# Replacements in an antibody Fv against a Rho termination factor N-terminal domain-containing protein

A lone phenylalanine stood out in the largely polar site studied here, lying in a loop among lysines and near a helix with an acidic face. The target was a Rho termination factor N-terminal domain-containing protein from an unclassified Cellulosilyticum, and the sequence may cover only one domain. However reasonable they appear, all structures and binding effects were computed, not measured.

Target sequence: MIIKALAKISIRQNGEIVTYVNGQEFEVSEEDAKRLIVLKVAENLDEANHNGQDNNNGYQDGDGYLSVKELEKMKKQDLVDYANTIGLELDFATKQPDLVHAITDYIEELNDDQL

Starting Fv: VH: DVQLQESGPSLVKPSQTLSLTCSVTGDSVSERDWSWIRKFPGNRLEYMGFVDFRGQAYYNPSLKSRISITRDTSKNQYYLDLNSVTTEDTATYYCANDKGNYWGQGTLVTVSA VL: DIVLTQSPATLSVTPGNSVSLSCRASQSIRTWLHWYQQKSHESPRLLIKYATTLESGIPSRFSGSGSGTDFTLSINSVETEDFGMYFCQQTRTQPDTFGGGTKLEIK

Backbone model:
């Protein structure tokens, strides 16, 4: 299934981490596409083409990942699911503020690796 | 404006169950993670555990067989039960929110014959 | 369990002077370190979260630094209301643990 990224997405494909940026179209399994669309970090290609609008969706733009402000508003289920979309495995045994910090700390590592 | 308040008995006999209530106002117990912490004589703090937004509890392993943290979302309360207490469980007990920026006033529980 | 060692156990200071309080972790906790103040007969008050972030409503004379195993709480120009106990807490590794505290008292 081909989808369009609305934020930075890092997924493991064939043992390697592949990163997609805002506006980039890419192919993933139907299961992964559904998950990414529910998290609002990607959209169906047909939706992007039909609207003909810019592909900015109101996410914080900095490094292309969700901002701390957006993460702090998310429930734990959505935080765990978002972390998975960028290659970080977390669970519910961690309190919500610590999940937010784990994600932002991991994003800093991803940004350092890309430099 | 979030407020938390502990309530329950201040004196418990050894081998009994210590039971405390945390009453929450200004936020919903169903929407956050909620903690219990205790402070022993001599200023040692121990994190006891929390109950999450789904009602699932997570405990300090040192207490695992004795502790239960539960909630009642209709009363906007959550609870601590600590079984088989000894004099070593004498402490001030606090409830706190997930961020640790709102705490109850604390309630001293003495375990004595 | 991660042990947090706070030093000194007691720190005497004249108001207006600056101080630093130490918290050392038995293994790396990266930046998952928080600082609390507790005055007599009061609940703990969160000052600093995640090593360096000042909690809303806390005076800017408080600051935190460090990562890994060595952490510092600094109080610039101590005021009379600052006297009391200071605790560090780590949330990197379950169970959460606290340091033994530093008592800040008037000289």
């Amino acid at each position: 299934m081909i989808i369009k990224a609305l934020a930075k997405i890092s997924i493991r494909q064939n043992g390697e981490i592949v990163t997609y940026v805002n506006g980039q179209e890419f192919e993933v399994s139907e299961e992964d596409a559904k998950r990414l669309i529910v998290l609002k970090v990607a959209e169906n290609l047909d939706e992007a083409n039909h609207n003909g609008q810019d592909n900015n969706n109101g996410y914080q733009d900095g490094d292309g990942y969700l901002s701390v402000k957006e993460l702090e508003k998310m429930k734990k289920q959505d935080l765990v699911d978002y972390a998975n979309t960028i290659g970080l495995e977390l669970d519910f045994a961690t309190k919500q503020p610590d999940l937010v910090h784990a994600i932002t700390d991991y994003i800093e590592e991803l940004n350092d690796d890309q430099l | 404006d979030v407020q938390l308040q502990e309530s329950g008995p201040s004196l418990v006999k050894p081998s009994q169950t210590l039971s405390l209530t945390c009453s929450v106002t200004g936020d919903s117990v169903s929407e956050r993670d909620w903690s219990w912490i205790r402070k022993f004589p001599g200023n040692r703090l121990e994190y006891m555990g929390f109950v999450d937004f789904r009602g699932q509890a997570y405990y300090n392993p040192s207490l695992k067989s004795r502790i239960s943290i539960t909630r009642d979302t209709s009363k906007n309360q959550y609870y601590l039960d600590l079984n088989s207490v000894t004099t070593e469980d004498t402490a001030t007990y606090y409830c706190a929110n997930d961020k640790g920026n709102y705490w109850g006033q604390g309630t001293l529980v003495t375990v004595s014959a | 369990d991660i042990v947090l060692t706070q030093s000194p156990a007691t720190l005497s200071v004249t108001p207006g002077n600056s101080v630093s309080l130490s918290c050392r972790a038995s293994q790396s906790i990266r930046t998952w370190l928080h600082w609390y103040q507790q005055k007599s007969h009061e609940s703990p008050r969160l000052l600093i979260k995640y090593a360096t972030t000042l909690e809303s409503g806390i005076p800017s004379r408080f600051s935190g630094s460090g990562s890994g195993t060595d952490f510092t709480l600094s109080i610039n120009s101590v005021e009379t209301e600052d006297f009391g106990m200071y605790f560090c807490q780590q949330t990197r590794t379950q169970p959460d643990t606290f340091g033994g505290g530093t008592k800040l008292e008037i000289k």

Residues are numbered sequentially along each chain, not by an antibody scheme. Binder residues are marked heavy or light.

Initially, heavy CDR-H2 covered target Phe92 and Ala93. Heavy Asp33 formed a salt bridge with target Lys76, and light Asp96 with target Lys95. CDR-H3 rested on target Pro97, while the light chain followed the helix from target Asp98 to Glu109. Each step was compared with the reference, the best design up to that point.

## Step 1: heavy Y58I + D98H

Heavy Y58I + D98H ranked far below the starting design. Heavy Tyr58 had lain against target Phe92 and Ala93, and heavy Asp98 in CDR-H3 against target Pro97. The variant could not be placed reliably, so neither replacement could be singled out.

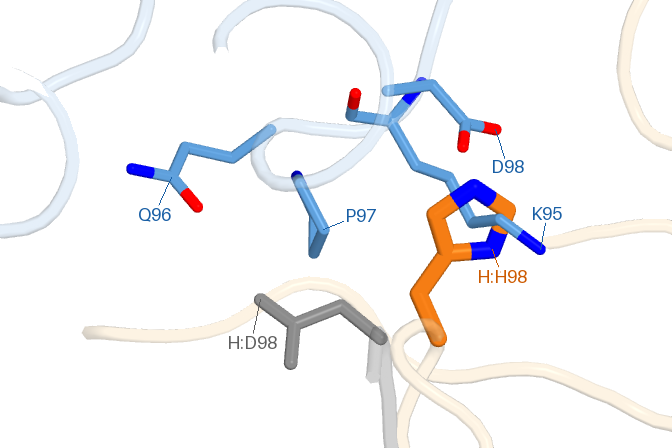
Heavy D98H, laid onto the earlier pose near target Lys95 to Asp98, with the old side chain gray, the new one orange and target residues blue. These views use one predicted model apiece and draw its polar contacts as dashes; the discussion ignores those that don't recur across predictions.

## Step 2: heavy R54Q + light D96Y

Predicted affinity decreased sharply with heavy R54Q + light D96Y. Heavy Arg54 had touched target Phe92, and light Asp96 in CDR-L3 had paired with target Lys95. No dependable pose emerged, although removing the lysine's counter-charge was a plausible cost.

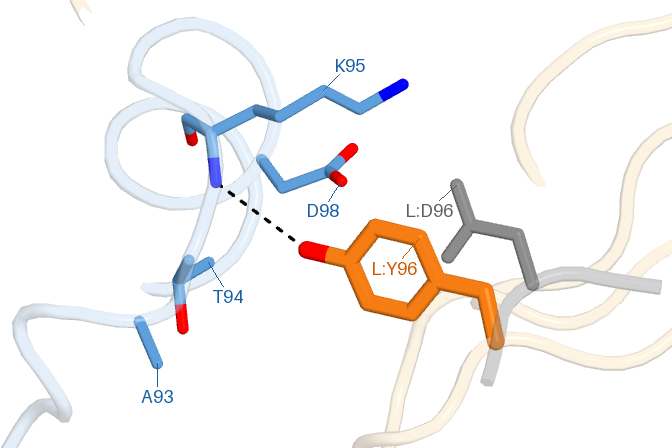
Light D96Y near target Ala93, Thr94, Lys95 and Asp98.

## Step 3: heavy F50L + light T31D

Heavy F50L + light T31D scored level with the reference and was not kept. Heavy Phe50 in CDR-H2 had contacted target Ala93 and Lys95; leucine reached only the lysine, which lost its hydrogen bond to heavy framework Tyr47. Light Asp31 preserved the threonine's hydrogen bond to target His101 but approached the like charge of target Asp105.

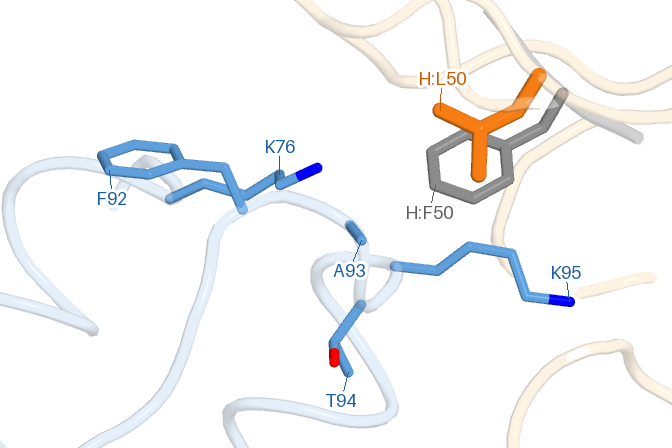
Heavy F50L beside target Phe92, Ala93 and Lys95.

## Step 4: light W32H + T91S

Light W32H + T91S was expected to be a stronger binder and became the reference. In CDR-L1, histidine retained the tryptophan's packing on target His101 and Ala102 but not on Asp98. In CDR-L3, serine kept the threonine's hydrogen bond to target Asp98.

Elsewhere, heavy Asp52 gained a salt bridge with target Lys76, light Gln94 reached target Ala93, and heavy Phe53 shifted from target Phe92 toward Lys75. The smaller side chains may have let the Fv settle differently, though their contributions were not separated.

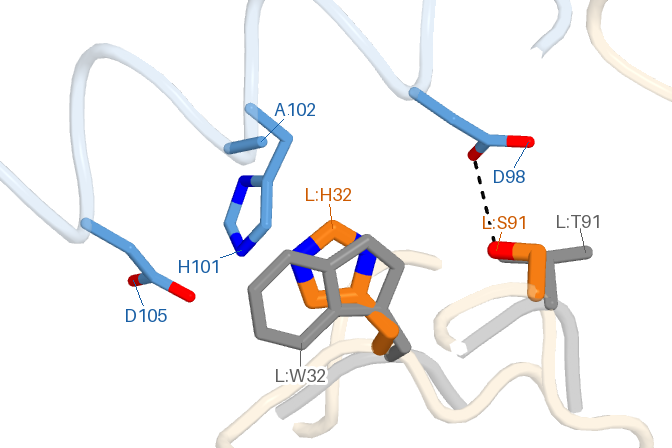
Light W32H + T91S against target Asp98, His101, Ala102 and Asp105.

## Step 5: heavy F50L + R54K

Heavy F50L + R54K was predicted to destabilize the complex greatly. Leucine only grazed the target loop that phenylalanine had covered from Ala93 to Lys95, and lysine gave up the arginine's contact with target Phe92. The salt bridge from heavy Asp52 to target Lys76 also disappeared. Since F50L had been tolerated in step 3, its effect may have depended on the accompanying residues.

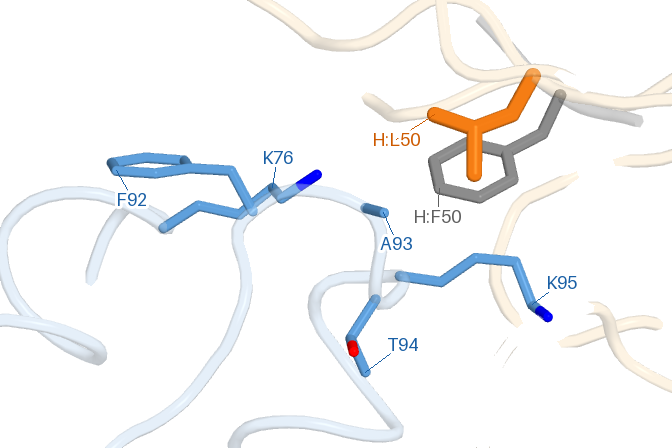
Heavy F50L near target Lys76 and Phe92 to Lys95.

## Step 6: light Y50H

On its own, light Y50H scored far below the reference. This CDR-L2 tyrosine had hydrogen-bonded to the backbone of target Pro97 and Asp98 and to the Asp98 side chain, while packing on His101. Histidine engaged only target His101, probably because it was too short to reach where the hydroxyl had been.

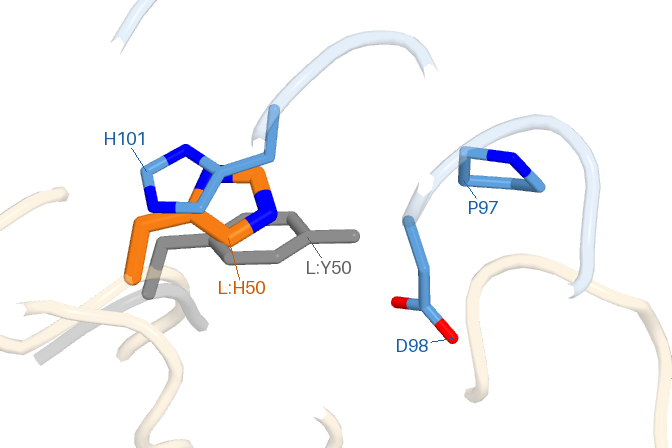
Light Y50H beside target Pro97, Asp98 and His101.

## Step 7: heavy F53D

Predicted affinity increased with heavy F53D, which was carried forward. The CDR-H2 phenylalanine had lain against target Lys75 and Lys76, whereas aspartate scarcely reached them. Heavy Tyr58 gained a hydrogen bond to the backbone of target Phe92. A negative charge near the lysines probably helped even without a salt bridge.

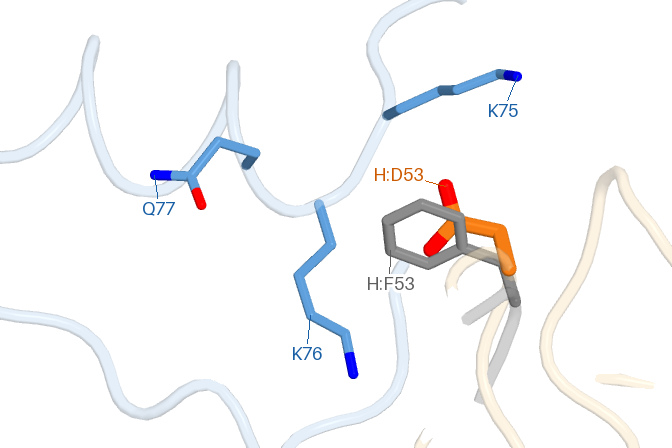
Heavy F53D near target Lys75, Lys76 and Gln77.

## Step 8: heavy D33E + R54D

Heavy D33E + R54D left predicted affinity essentially unchanged, and the reference stood. In CDR-H1, glutamate preserved the aspartate's salt bridge with target Lys76 and its hydrogen bond to the Gln96 backbone. Heavy position 54 left target Phe92 and, along with heavy Asp53, paired with target Lys75. Heavy Glu31 lost its own bridge to that lysine, suggesting an exchange of partners with little net benefit.

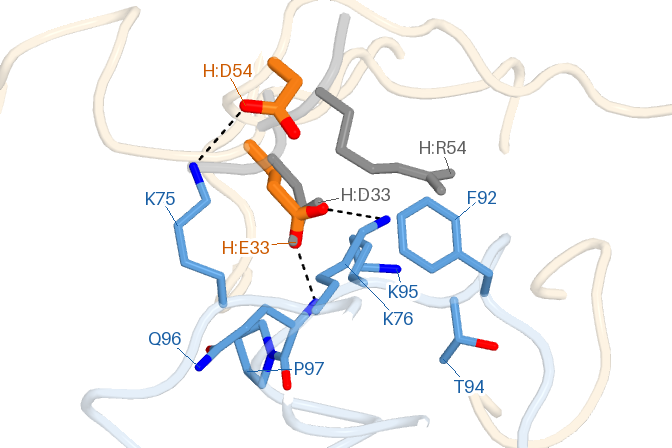
Heavy D33E + R54D among target Lys75, Lys76, Phe92 and Gln96.

## Step 9: heavy D98F + light Q94I

A weaker binder was expected from heavy D98F + light Q94I. Phenylalanine touched target Pro97 as aspartate had, but neighbouring heavy Lys99 lost that contact. In CDR-L3, isoleucine stayed against target Ala93 without the glutamine's hydrogen bond to its backbone. The added hydrophobic bulk apparently did not compensate.

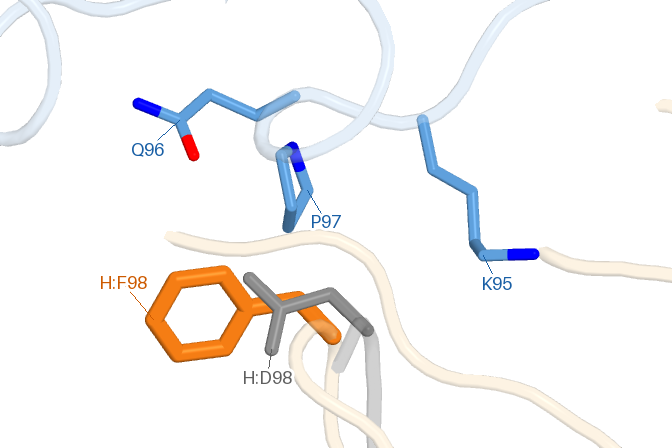
Heavy D98F near target Lys95, Gln96 and Pro97.

## Step 10: heavy D33V + F50Y

Heavy D33V + F50Y ranked much lower than the reference. Valine still touched target Lys95 but could supply neither the salt bridge to Lys76 nor the hydrogen bond to the Gln96 backbone. Tyrosine stayed on target Lys95 and added a hydrogen bond to the Ala93 backbone. Losing the acid seemed the likelier cause, although it was not tested alone.

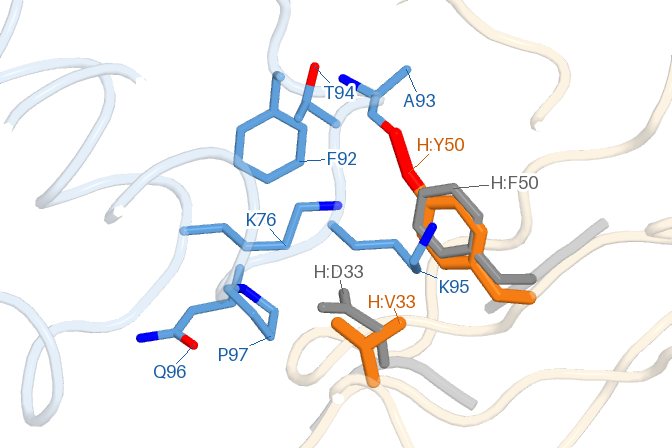
Heavy D33V + F50Y near target Lys76, Ala93, Lys95 and Gln96.

## Step 11: heavy D33H + D98A

With heavy D33H + D98A, predicted affinity decreased steeply. The replacements removed the acid paired with target Lys76 and the one beside target Pro97. The variant had no trustworthy pose, so the result could only add indirect support for an acid at heavy position 33.

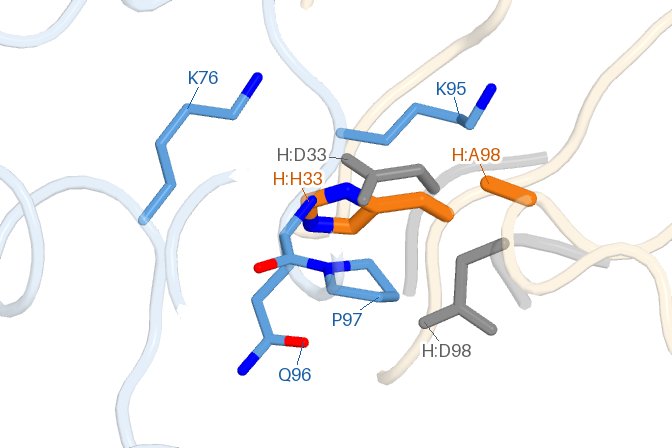
Heavy D33H + D98A, laid onto the earlier pose near target Lys76, Lys95, Gln96 and Pro97.

## Step 12: heavy F50T + D53Y

Heavy F50T + D53Y was predicted to destabilize the complex. The small threonine held target Lys95 but lost Ala93 and Thr94, and hydrogen bonds from heavy Tyr58 and light Gln94 to that loop's backbone vanished. Tyrosine restored ring packing on target Lys75 and Lys76 at the expense of the charge, reversing the chemistry of step 7.

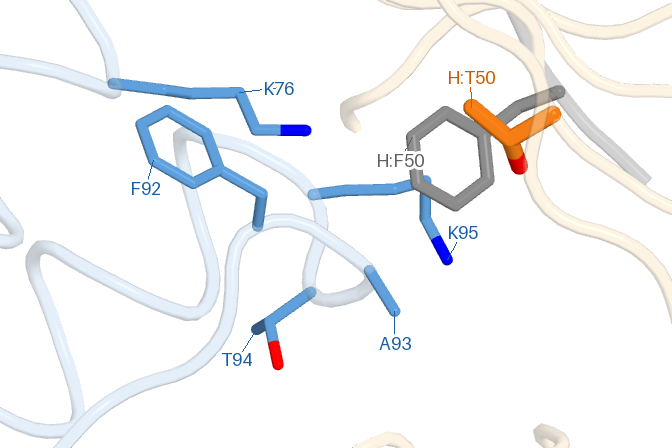
Heavy F50T beside target Phe92 to Lys95.

## Step 13: heavy R54I

Heavy R54I ranked alongside the reference and was not adopted. Isoleucine made no lasting target contact, and the backbone hydrogen bonds from heavy Tyr58 and light Gln94 were again lost. These bonds and the arginine's packing on target Phe92 therefore appeared dispensable.

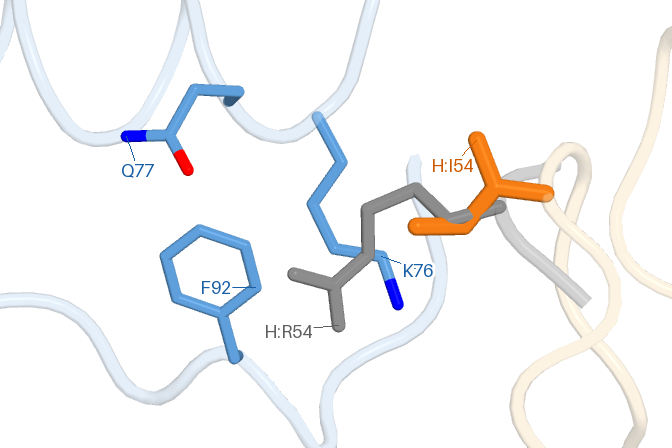
Heavy R54I near target Lys76, Gln77 and Phe92.

## Step 14: heavy D53G

The single replacement heavy D53G scored below the reference. Aspartate had only brushed target Lys75 and Lys76, and glycine made no persistent contact, so direct contacts explained little. Together with step 7, this suggested that the charge mattered beyond the removal of a ring, though glycine may also have loosened the loop.

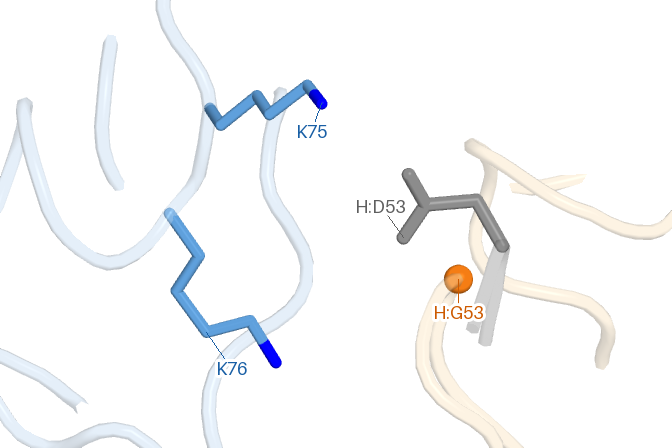
Heavy D53G near target Lys75 and Lys76.

## Step 15: heavy R54D + Q56N

Predicted affinity held steady with heavy R54D + Q56N, so the reference remained. As in step 8, heavy Asp54 traded target Phe92 for a salt bridge with Lys75, while heavy Glu31 lost its bridge. Neither glutamine nor asparagine at heavy position 56 in CDR-H2 engaged the target consistently.

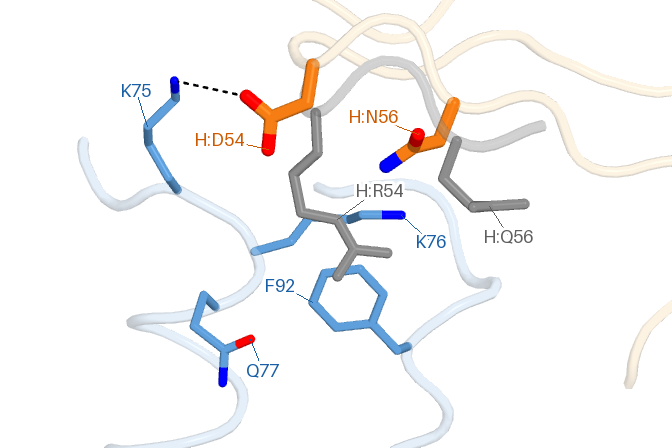
Heavy R54D + Q56N near target Lys75, Lys76, Gln77 and Phe92.

## Step 16: heavy F50H + light H32F

Heavy F50H + light H32F ranked higher and became the reference. Heavy His50 kept the phenylalanine's packing on target Lys95 and hydrogen-bonded to the Ala93 backbone. Light His32 had by then touched only target His101, whereas phenylalanine also covered Asp98 and Ala102. Either replacement could have produced the gain, which came despite lost hydrogen bonds from heavy Tyr47, light Thr31 and light Gln94.

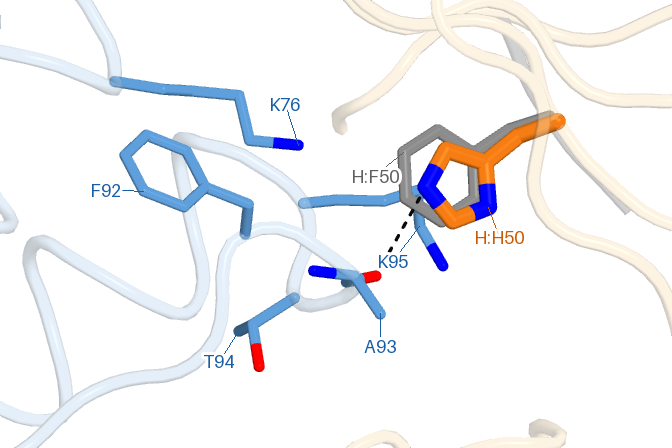
Heavy F50H beside target Ala93, Thr94 and Lys95.

## The resulting design

The design from step 16 was the best overall. It carried heavy F50H + F53D and light W32F + T91S, ranked far above the start, and had a confidently modelled interface.

Final Fv: VH: DVQLQESGPSLVKPSQTLSLTCSVTGDSVSERDWSWIRKFPGNRLEYMGHVDDRGQAYYNPSLKSRISITRDTSKNQYYLDLNSVTTEDTATYYCANDKGNYWGQGTLVTVSA VL: DIVLTQSPATLSVTPGNSVSLSCRASQSIRTFLHWYQQKSHESPRLLIKYATTLESGIPSRFSGSGSGTDFTLSINSVETEDFGMYFCQQSRTQPDTFGGGTKLEIK

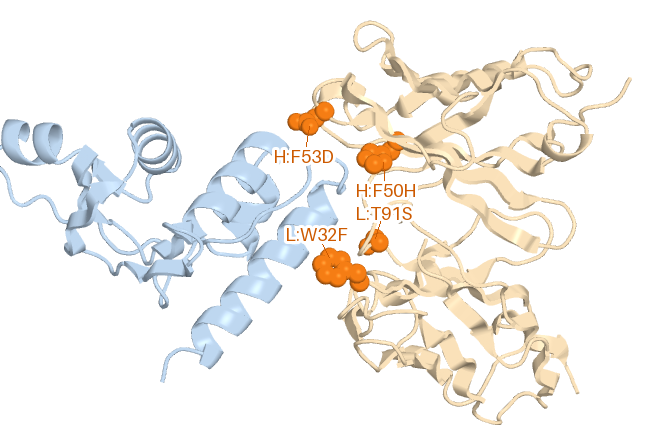
The final complex, with the target pale blue, the binder pale orange and side chains that differ from the start as orange spheres.

## What the predictions favored

Around the target's lysines, the predictions favored acids: heavy Glu31 at Lys75, heavy Asp33 and Asp52 at Lys76, light Asp96 at Lys95, and heavy Asp53 nearby. Glutamate appeared tolerable at heavy position 33, but another acid at heavy position 54 brought no evident gain.

Along the helix, the clearest preference was for tyrosine at light position 50, bonding to target Pro97 and Asp98. The best design also had a medium-sized ring at light position 32 over target His101 and Ala102, a small hydroxyl residue at light position 91 facing target Asp98, and light Arg30 opposite target Asp105 and Glu109. At the target's Phe92 to Lys95 loop, it used heavy Tyr58 for packing and a polar ring at heavy position 50, while heavy position 54 could forgo its contact.

The predictions argued against histidine at light position 50 and against phenylalanine or glycine at heavy position 53. On the less direct evidence of paired replacements, they also discouraged removing the acids at heavy positions 33 and 98 or light position 96.